The target is a PP2C family protein-serine/threonine phosphatase from Mucilaginibacter.

Target sequence: MEDDLTNIIDRLNQKVVSNTRGERFITLFIAKYNERTRKLNYINAGHNATILYSEGEAIPLKLGTTMIGAFEELPFLNEGEIDIEPGSLLVNYTDGLLDFEANGDKVWNEEGLMDFVLENGELPPDAFNQLLMDHLNVGIKGRPIDDITILTLRIF

Starting nanobody, numbered sequentially along the chain: QVQLQESGGGLVQAGGSLRLSCAASGRIRSGIYLGWFRQAPGKEREFVTAILWFESGANYADSVKGRFTISRDNAKNTAYLQMNSLKPEDTAVYYCAGGDDKDLNSAELYQYWGQGTQVTVSS

The predicted pose of the binder on its target:
Amino acid sequence: MEDDLTNIIDRLNQKVVSNTRGERFITLFIAKYNERTRKLNYINAGHNATILYSEGEAIPLKLGTTMIGAFEELPFLNEGEIDIEPGSLLVNYTDGLLDFEANGDKVWNEEGLMDFVLENGELPPDAFNQLLMDHLNVGIKGRPIDDITILTLRIF
Amino acid sequence: QVQLQESGGGLVQAGGSLRLSCAASGRIRSGIYLGWFRQAPGKEREFVTAILWFESGANYADSVKGRFTISRDNAKNTAYLQMNSLKPEDTAVYYCAGGDDKDLNSAELYQYWGQGTQVTVSS
């Protein structure tokens, strides 16, 4: 079984490049959690930074590489590694959350989302997601422009 | 905003060890990485290692893997570079650097730089 994240990403990039000739790309966040060591290893390939809430900090998991399929050889490839404390919350989201607009302007940016995570990261995932969506609804009324997907995970 | 000051450089015999420190003045935000670059006379500045401030793992240039270890002390706002099994080719000015781009290896993407500390490894 192949479990080396860098090898997985290299092989995926080669497949996408060969199938699209560099004209299409994908973004992704891939991670491996070892429950015994409590270490999370990850690669962010051009995706929004997954936010880790842990011990009162909100940490953007942004190390990795470019989007997959854009370059024949990836111009850089870095793997992140972080210790996961009990009760940590991972917040994954799509571009729709940051591109969410009100009155022609974006409602918030990554820094604002980081602040929201800091303030509310102790909530259970369902409550966190609901509060975040309520926050967006208060900011704009009846104007969804793009799909918004939020996936939160609590690690005990 | 963040000012970086290196210390710990000096002269050491091949096979020896040194520990460099990089003290940061000012708050290091989540998403900032600190790292080390080095520049030998007549050569371009090259990546040595970096770590995101709140992460446990680090990234290393191939030429230093297994010999150098980066670490941090958040309470002292300081990053360390432990350099073991030093070789004459490690002779360079070592710079502490901080940035927030996902490409750790490109010096032009780092926003904060120290003034450098000389490491000389004699044969």
């Amino acid at each position: 079984m192949e479990d080396d994240l860098t090898n997985i990403i290299d092989r995926l990039n080669q497949k996408v490049v060969s199938n699209t000739r560099g004209e299409r790309f994908i973004t992704l966040f891939i991670a491996k959690y070892n429950e015994r060591t409590r270490k999370l290893n990850y690669i962010n390939a051009g995706h929004n930074a997954t936010i880790l809430y842990s011990e009162g900090e909100a940490i953007p998991l942004k190390l990795g590489t470019t989007m997959i399929g854009a370059f024949e050889e990836l111009p850089f490839l870095n793997e992140g590694e972080i210790d996961i404390e009990p009760g940590s919350l991972l917040v994954n989201y799509t571009d729709g959350l940051l591109d969410f607009e009100a009155n022609g302007d974006k409602v918030w940016n990554e820094e604002g989302l980081m602040d929201f995570v800091l303030e509310n990261g102790e909530l259970p995932p369902d409550a966190f997601n609901q509060l975040l969506m309520d926050h967006l609804n208060v900011g704009i009324k009846g104007r969804p422009i793009d799909d918004i997907t939020i996936l939160t995970l609590r690690i005990f | 905003q963040v000012q970086l000051q290196e210390s710990g450089g000096g002269l050491v015999q091949a096979g020896g060890s040194l520990r460099l420190s990089c003290a940061a003045s000012g708050r290091i935000r989540s998403g900032i990485y600190l790292g080390w670059f080095r520049q030998a006379p007549g050569k371009e500045r090259e990546f040595v290692t970096a770590i995101l401030w709140f992460e446990s793992g680090a990234n290393y240039a191939d030429s230093v893997k297994g010999r150098f270890t980066i670490s941090r002390d958040n309470a002292k706002n300081t990053a360390y570079l432990q350099m073991n099994s030093l070789k004459p080719e490690d002779t360079a000015v070592y710079y502490c650097a901080g940035g927030d781009d996902k490409d750790l290896n490109s010096a032009e993407l780092y926003q904060y730089w120290g003034q450098g500390t000389q490491v000389t490894v004699s044969s």

All structures and changes in binding described here are computational predictions, not experimental observations.

## Step 1: D103N

The D103N variant is built from the starting design, our first template, and is predicted to be a far weaker binder. In the template, D103 in CDR3 rests against target F76. Asparagine keeps the shape and removes the charge, yet the variant cannot be placed reliably on the target. The F76 contact does not explain so large a loss.

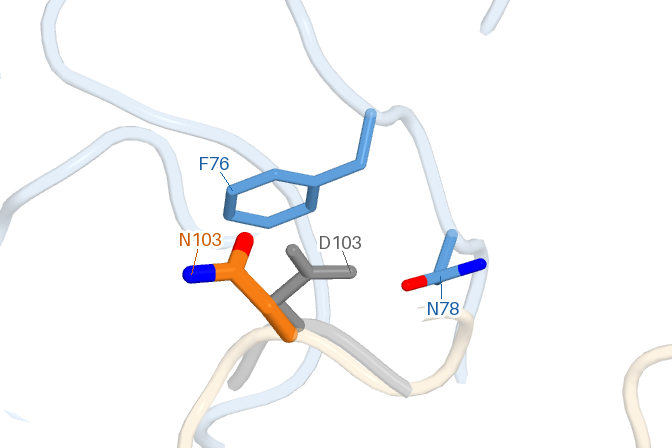
D103N laid onto the template's pose, with the old side chain in gray, the new one in orange and target F76 and N78 in blue. The close-ups each come from a single predicted structure, whose polar contacts are dashed; the text counts only contacts that most of the models share.

## Step 2: K102V, D103N and L104D

After K102V, D103N and L104D, the binder is expected to show a large loss in affinity. These CDR3 residues share one patch: K102 and D103 lie against target F76, while L104 touches target L63 and N78 and hydrogen-bonds to N78 through its backbone. No dependable binding geometry emerges for the variant. A carboxylate beside hydrophobic L63 is plausibly costly, but D103N alone already does comparable damage.

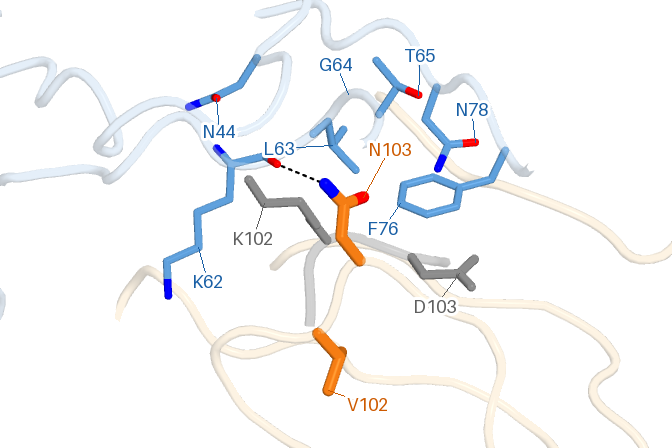
D103N and K102V, shown with target residues including K62, L63, F76 and N78.

## Step 3: L104F

Predicted binding deteriorates sharply after L104F. The template's leucine fits against target L63 and N78, whereas the phenylalanine variant has no well-defined position on the target. Both side chains are hydrophobic, so I suspect the larger, rigid ring is the problem.

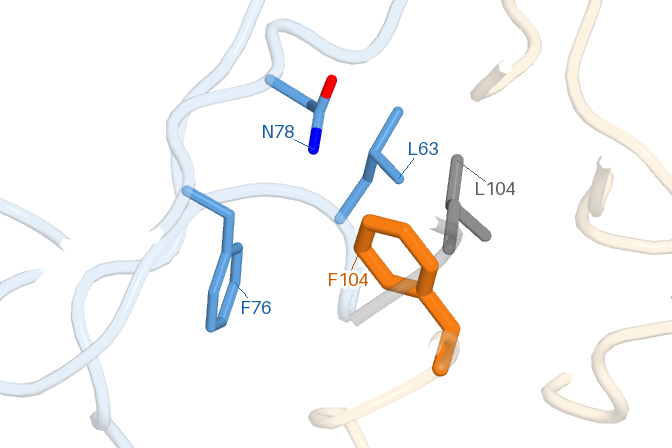
L104F, shown with target L63, F76 and N78.

## Step 4: K102P and N105Y

The modelled interaction is essentially unaffected by K102P and N105Y, and the template stays. Proline preserves the lysine's contact with target F76. Binder N105 only grazes target N78, while Y105 hydrogen-bonds to it, but the backbone of binder L104 loses its own bond to that residue. The gain and loss may simply cancel.

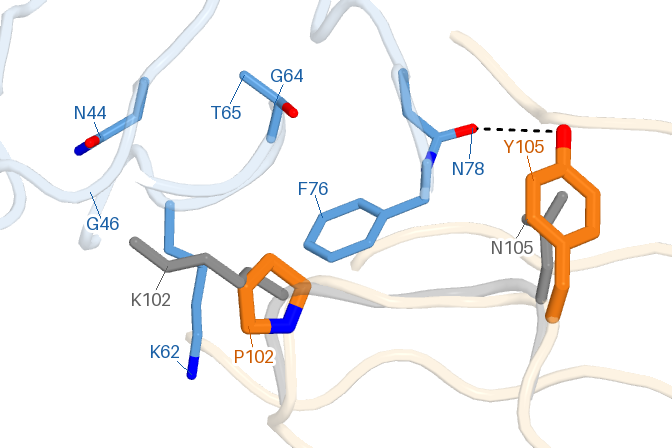
K102P and N105Y, shown with target residues including K62, F76 and N78.

## Step 5: D103L

Built from the same template, the D103L variant is predicted to be much the weaker binder. Leucine might seem a better partner than aspartate for the ring of target F76, but no convincing complex results. Added hydrophobicity apparently cannot replace what aspartate offers in this version of the loop.

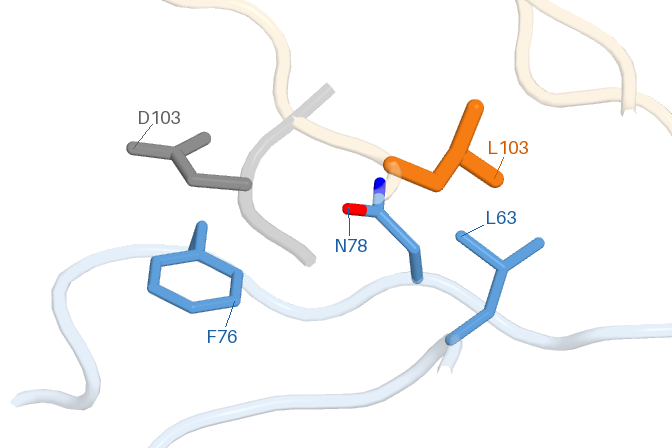
D103L laid onto the template's pose, with target L63, F76 and N78.

## Step 6: S30G, K102P and D103N

After S30G, K102P and D103N, the binder is expected to gain affinity, and all three edits enter the new template. In CDR1, S30 gives up a hydrogen bond to the backbone of target A58, leaving G30 lightly brushing target A58, I59, P60 and M114. In CDR3, both edited residues keep their contact with target F76, and P102 also reaches target L63, as does binder Y33. Hydrogen bonds from binder G31, S56 and L104 to target K62, D83 and N78, respectively, are lost.

Better burial of L63 may outweigh the missing bonds, though no single edit can take the credit. D103N, so damaging alone, is tolerated here, which suggests that its effect depends on the surrounding loops.

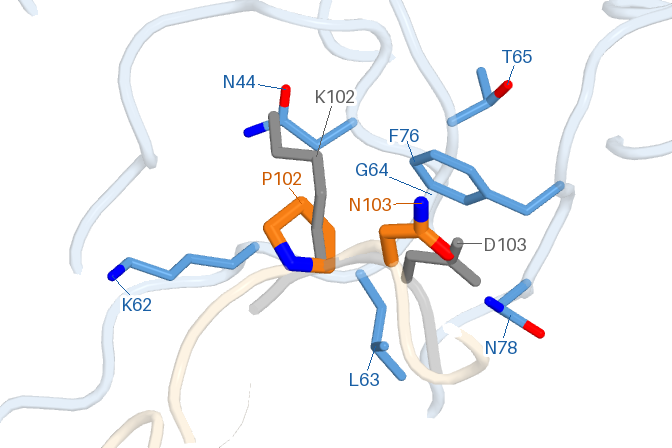
K102P and D103N, shown with target residues including K62, L63, F76 and N78.

## Step 7: G30I

Computed binding deteriorates after G30I. The glycine skims target A58 through P60 and M114, and with isoleucine the binder's placement becomes uncertain. A branched side chain may crowd this close approach or restrict the CDR1 backbone.

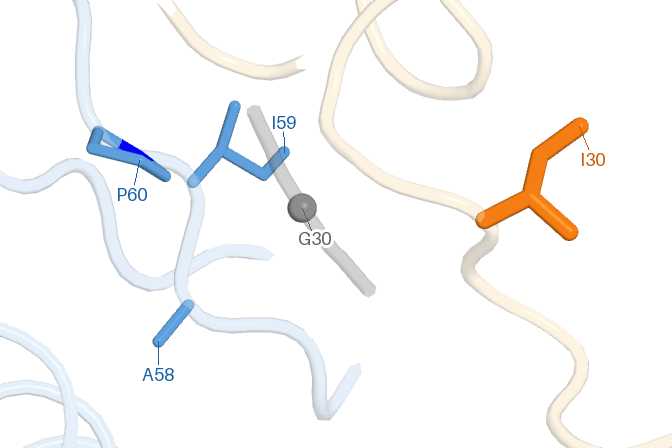
G30I laid onto the template's pose, with target A58, I59 and P60.

## Step 8: F54I and S56T

The predicted interaction suffers badly with F54I and S56T. In the template's CDR2, F54 lies against target E57 and I59, and S56 hydrogen-bonds to target E81 through both backbone and side chain. The variant has no trustworthy bound structure. Losing the ring or adding branches near the backbone could disturb the fit against these target strands, but the two edits cannot be separated.

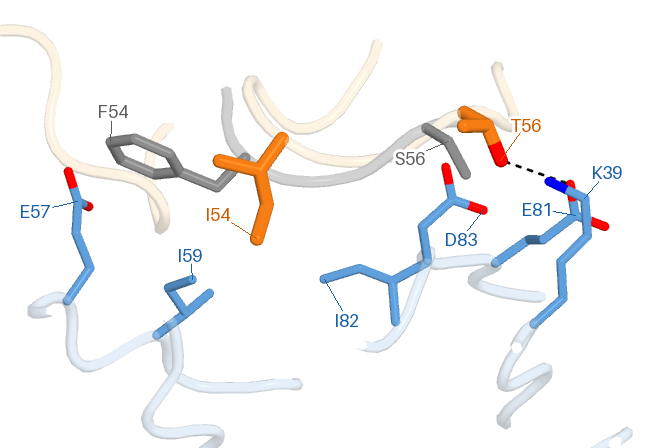
F54I and S56T, shown with target residues including E57, I59, E81 and D83.

## Step 9: E55M

The E55M variant is predicted to be a weaker binder than its template. E55 in CDR2 hydrogen-bonds to target Y42 and lies against Y42 and I82. Methionine instead nestles among target L52, I59 and I82, without the hydrogen bond. Binder S56 gains a bond to the backbone of target D83 but loses its backbone pairing with target E81, while binder L52 and F54 lose contact with target L63 and I59, respectively. I infer that glutamate helps hold CDR2 in register.

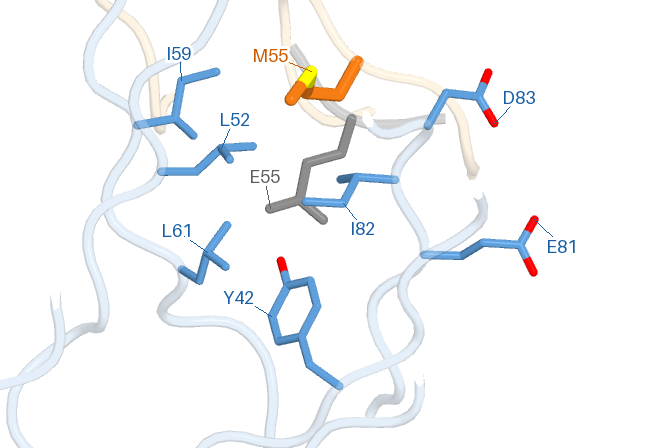
E55M, shown with target residues including Y42, L52, I59 and I82.

## Step 10: G30D, F54P and L104M

After G30D, F54P and L104M, the binder is expected to lose a great deal of affinity. The edits touch all three loops: G30 near target A58, F54 against target E57 and I59, and L104 against target L63 and N78. The new complex is too uncertain to read contacts from. Proline removes an aromatic surface and constrains CDR2, but any of the three edits could be responsible.

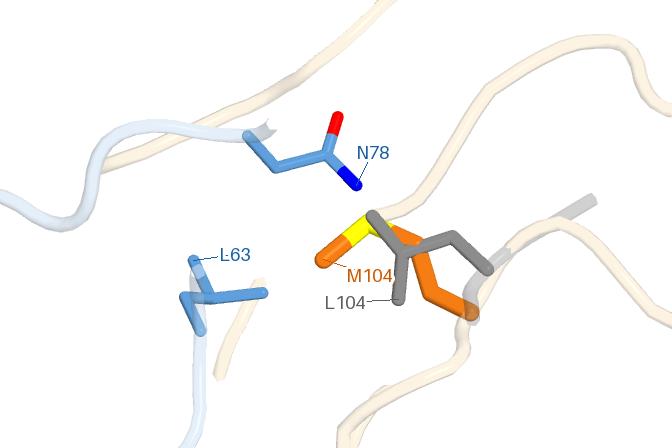
L104M laid onto the template's pose, with target L63 and N78.

## Step 11: Y33D, E55D and S56V

Modelled binding deteriorates severely after Y33D, E55D and S56V. The edits remove the ring covering target L63, shorten the acid that reaches target Y42, and delete the hydroxyl that bonds to target E81. Each is a plausible cost, though without a credible bound structure I cannot rank them.

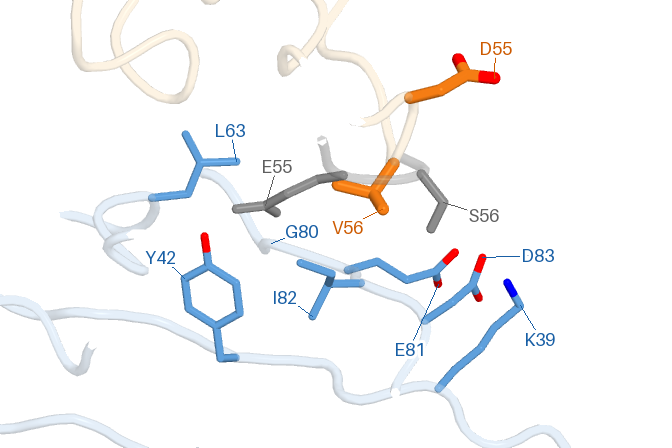
E55D and S56V laid onto the template's pose, with target residues including Y42, E81, I82 and D83.

## Step 12: S56N

The predicted interaction benefits from S56N, which is carried into the template. Like serine, asparagine pairs backbone to backbone with target E81 and also bonds to it through its side chain. It additionally packs against E81 and hydrogen-bonds to target D83, so a neutral amide seems well suited to bridging the two acids. Elsewhere, binder G30 gains a backbone hydrogen bond to target E57 and binder E55 meets target I59, while binder Y33 and L104 lose their packing with target L63 and N78, respectively.

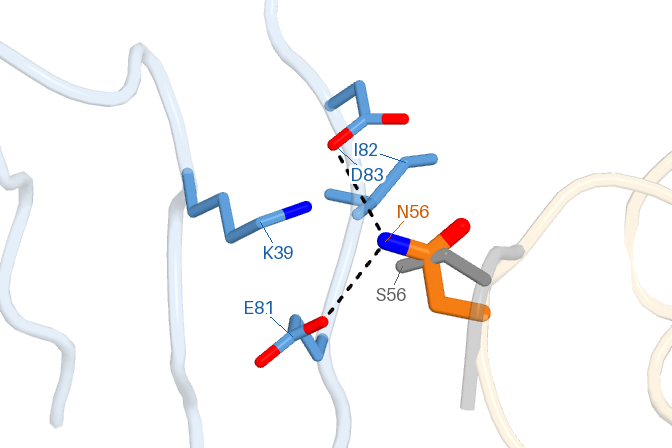
S56N, shown with target K39, E81, I82 and D83.

## Step 13: N56Y

Built from this new template, the N56Y variant is predicted to be the weaker binder. Tyrosine keeps the backbone pairing, hydrogen-bonds to target K39 and D83, and lies along target E81, I82 and D83. It lacks asparagine's side-chain bond to E81, which may matter, but these ample contacts do not clearly explain the loss.

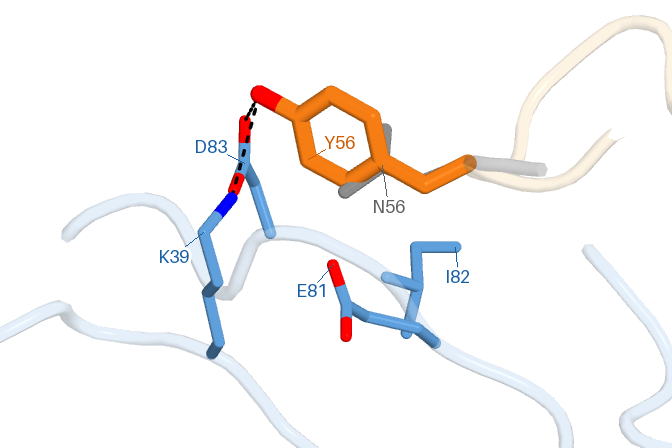
N56Y, shown with target K39, E81, I82 and D83.

## Step 14: N56D

After N56D, the binder is expected to show a loss in affinity. Aspartate retains the backbone pairing and packing with target E81 and forms a salt bridge with target K39. However, it puts a negative charge beside target E81 and D83, where the amide can donate hydrogen bonds. Since the two side chains have nearly the same shape, repulsion probably outweighs the salt bridge.

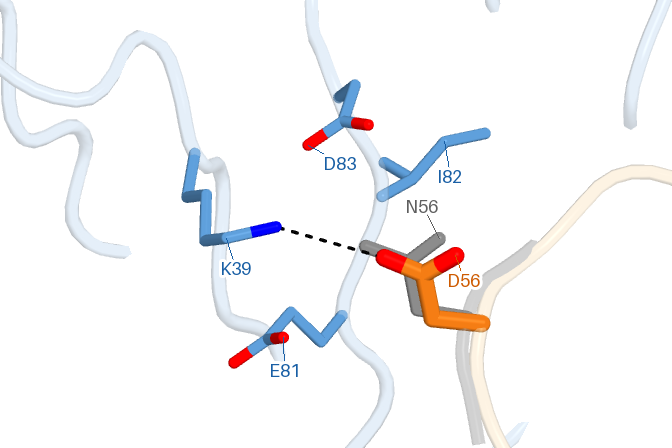
N56D, shown with target K39, E81, I82 and D83.

## Step 15: G31A

Predicted binding deteriorates after G31A. G31 in CDR1 only grazes target I59 and P60, and alanine makes no consistent contact. Binder I32 now meets target P60, but binder D100 approaches the like-charged target E110. The bond from binder G30 to target E57 disappears, as does the packing of binder E55 and N56 against target I59 and E81. Glycine may permit a loop shape on which these other contacts depend.

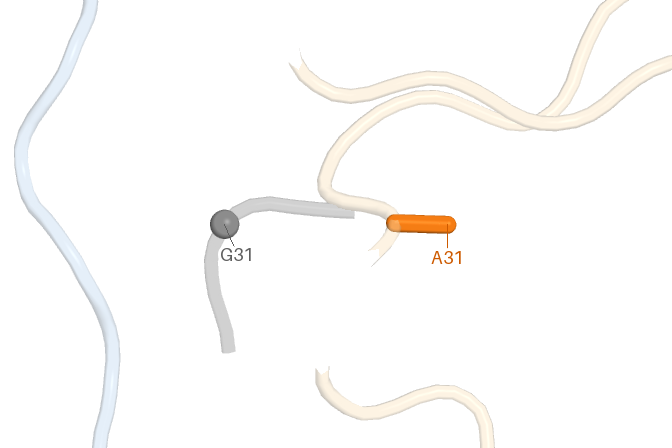
G31A with the template laid onto the variant's pose, where no target residue is close enough to be drawn.

## Step 16: L52P and N105Y

The modelled interaction benefits from L52P and N105Y, and both join the template. In CDR2, proline retains little of the leucine's contact with target L63, but binder Y33 returns to that residue. In CDR3, N105 has no stable partner, whereas Y105 lies against target F76 and N78 and hydrogen-bonds to N78. Binder P102 shifts from F76 to target K62, which also gains a hydrogen bond with the backbone of binder D100.

Tyrosine suits a patch that is part aromatic and part polar. Still, it brings no net gain alongside K102P in step 4, and neither of the present edits is tested alone.

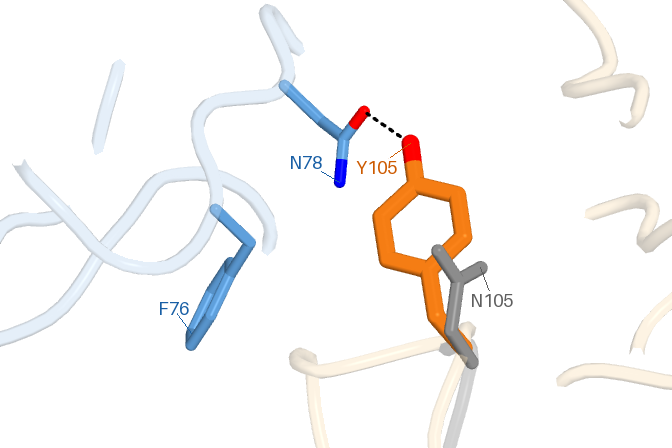
N105Y, shown with target F76 and N78.

## Step 17: D100Q

The D100Q variant is predicted to bind about as strongly as the template, which is retained. D100 in CDR3 bonds to target K62 through its backbone, while glutamine only brushes that lysine. Neither this bond nor the negative charge appears decisive.

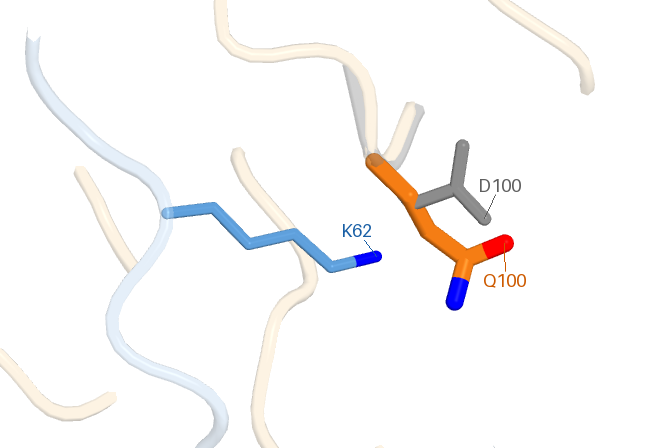
D100Q, shown with target K62.

## What the predictions favor

The best design is the one from step 16, carrying S30G, L52P, S56N, K102P, D103N and N105Y. It is predicted to bind far better than the starting nanobody, with a confidently modelled interface.

Final sequence: QVQLQESGGGLVQAGGSLRLSCAASGRIRGGIYLGWFRQAPGKEREFVTAIPWFENGANYADSVKGRFTISRDNAKNTAYLQMNSLKPEDTAVYYCAGGDDPNLYSAELYQYWGQGTQVTVSS

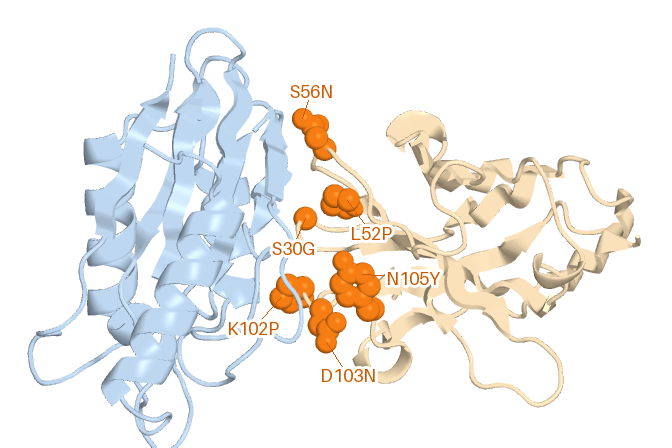
The final complex, with the target in pale blue, the binder in pale orange and the side chains that differ from the start as orange spheres.

The predictions favor a CDR2 held against the target's strands, with aromatic F54 over target E57 and I59, E55 bonded to target Y42, and a neutral amide at position 56 bridging target E81 and D83. On the neighboring target loops, they favor rings and nonpolar packing, with some polar partners: binder Y33 and L104 on target L63, P102 on target K62, N103 on target F76, and Y105 across target F76 and N78. In CDR1, they favor glycines at 30 and 31. The unedited binder R27 forms a salt bridge with target E57, as R29 does with target E111 and D115, though their contribution is untested.

The models argue against added bulk at binder positions 30 and 31, methionine at 55, aspartate or tyrosine at 56, and phenylalanine at 104. They also disfavor changing D103 alone to asparagine or leucine in the starting loop, and asparagine succeeds there only together with S30G and K102P.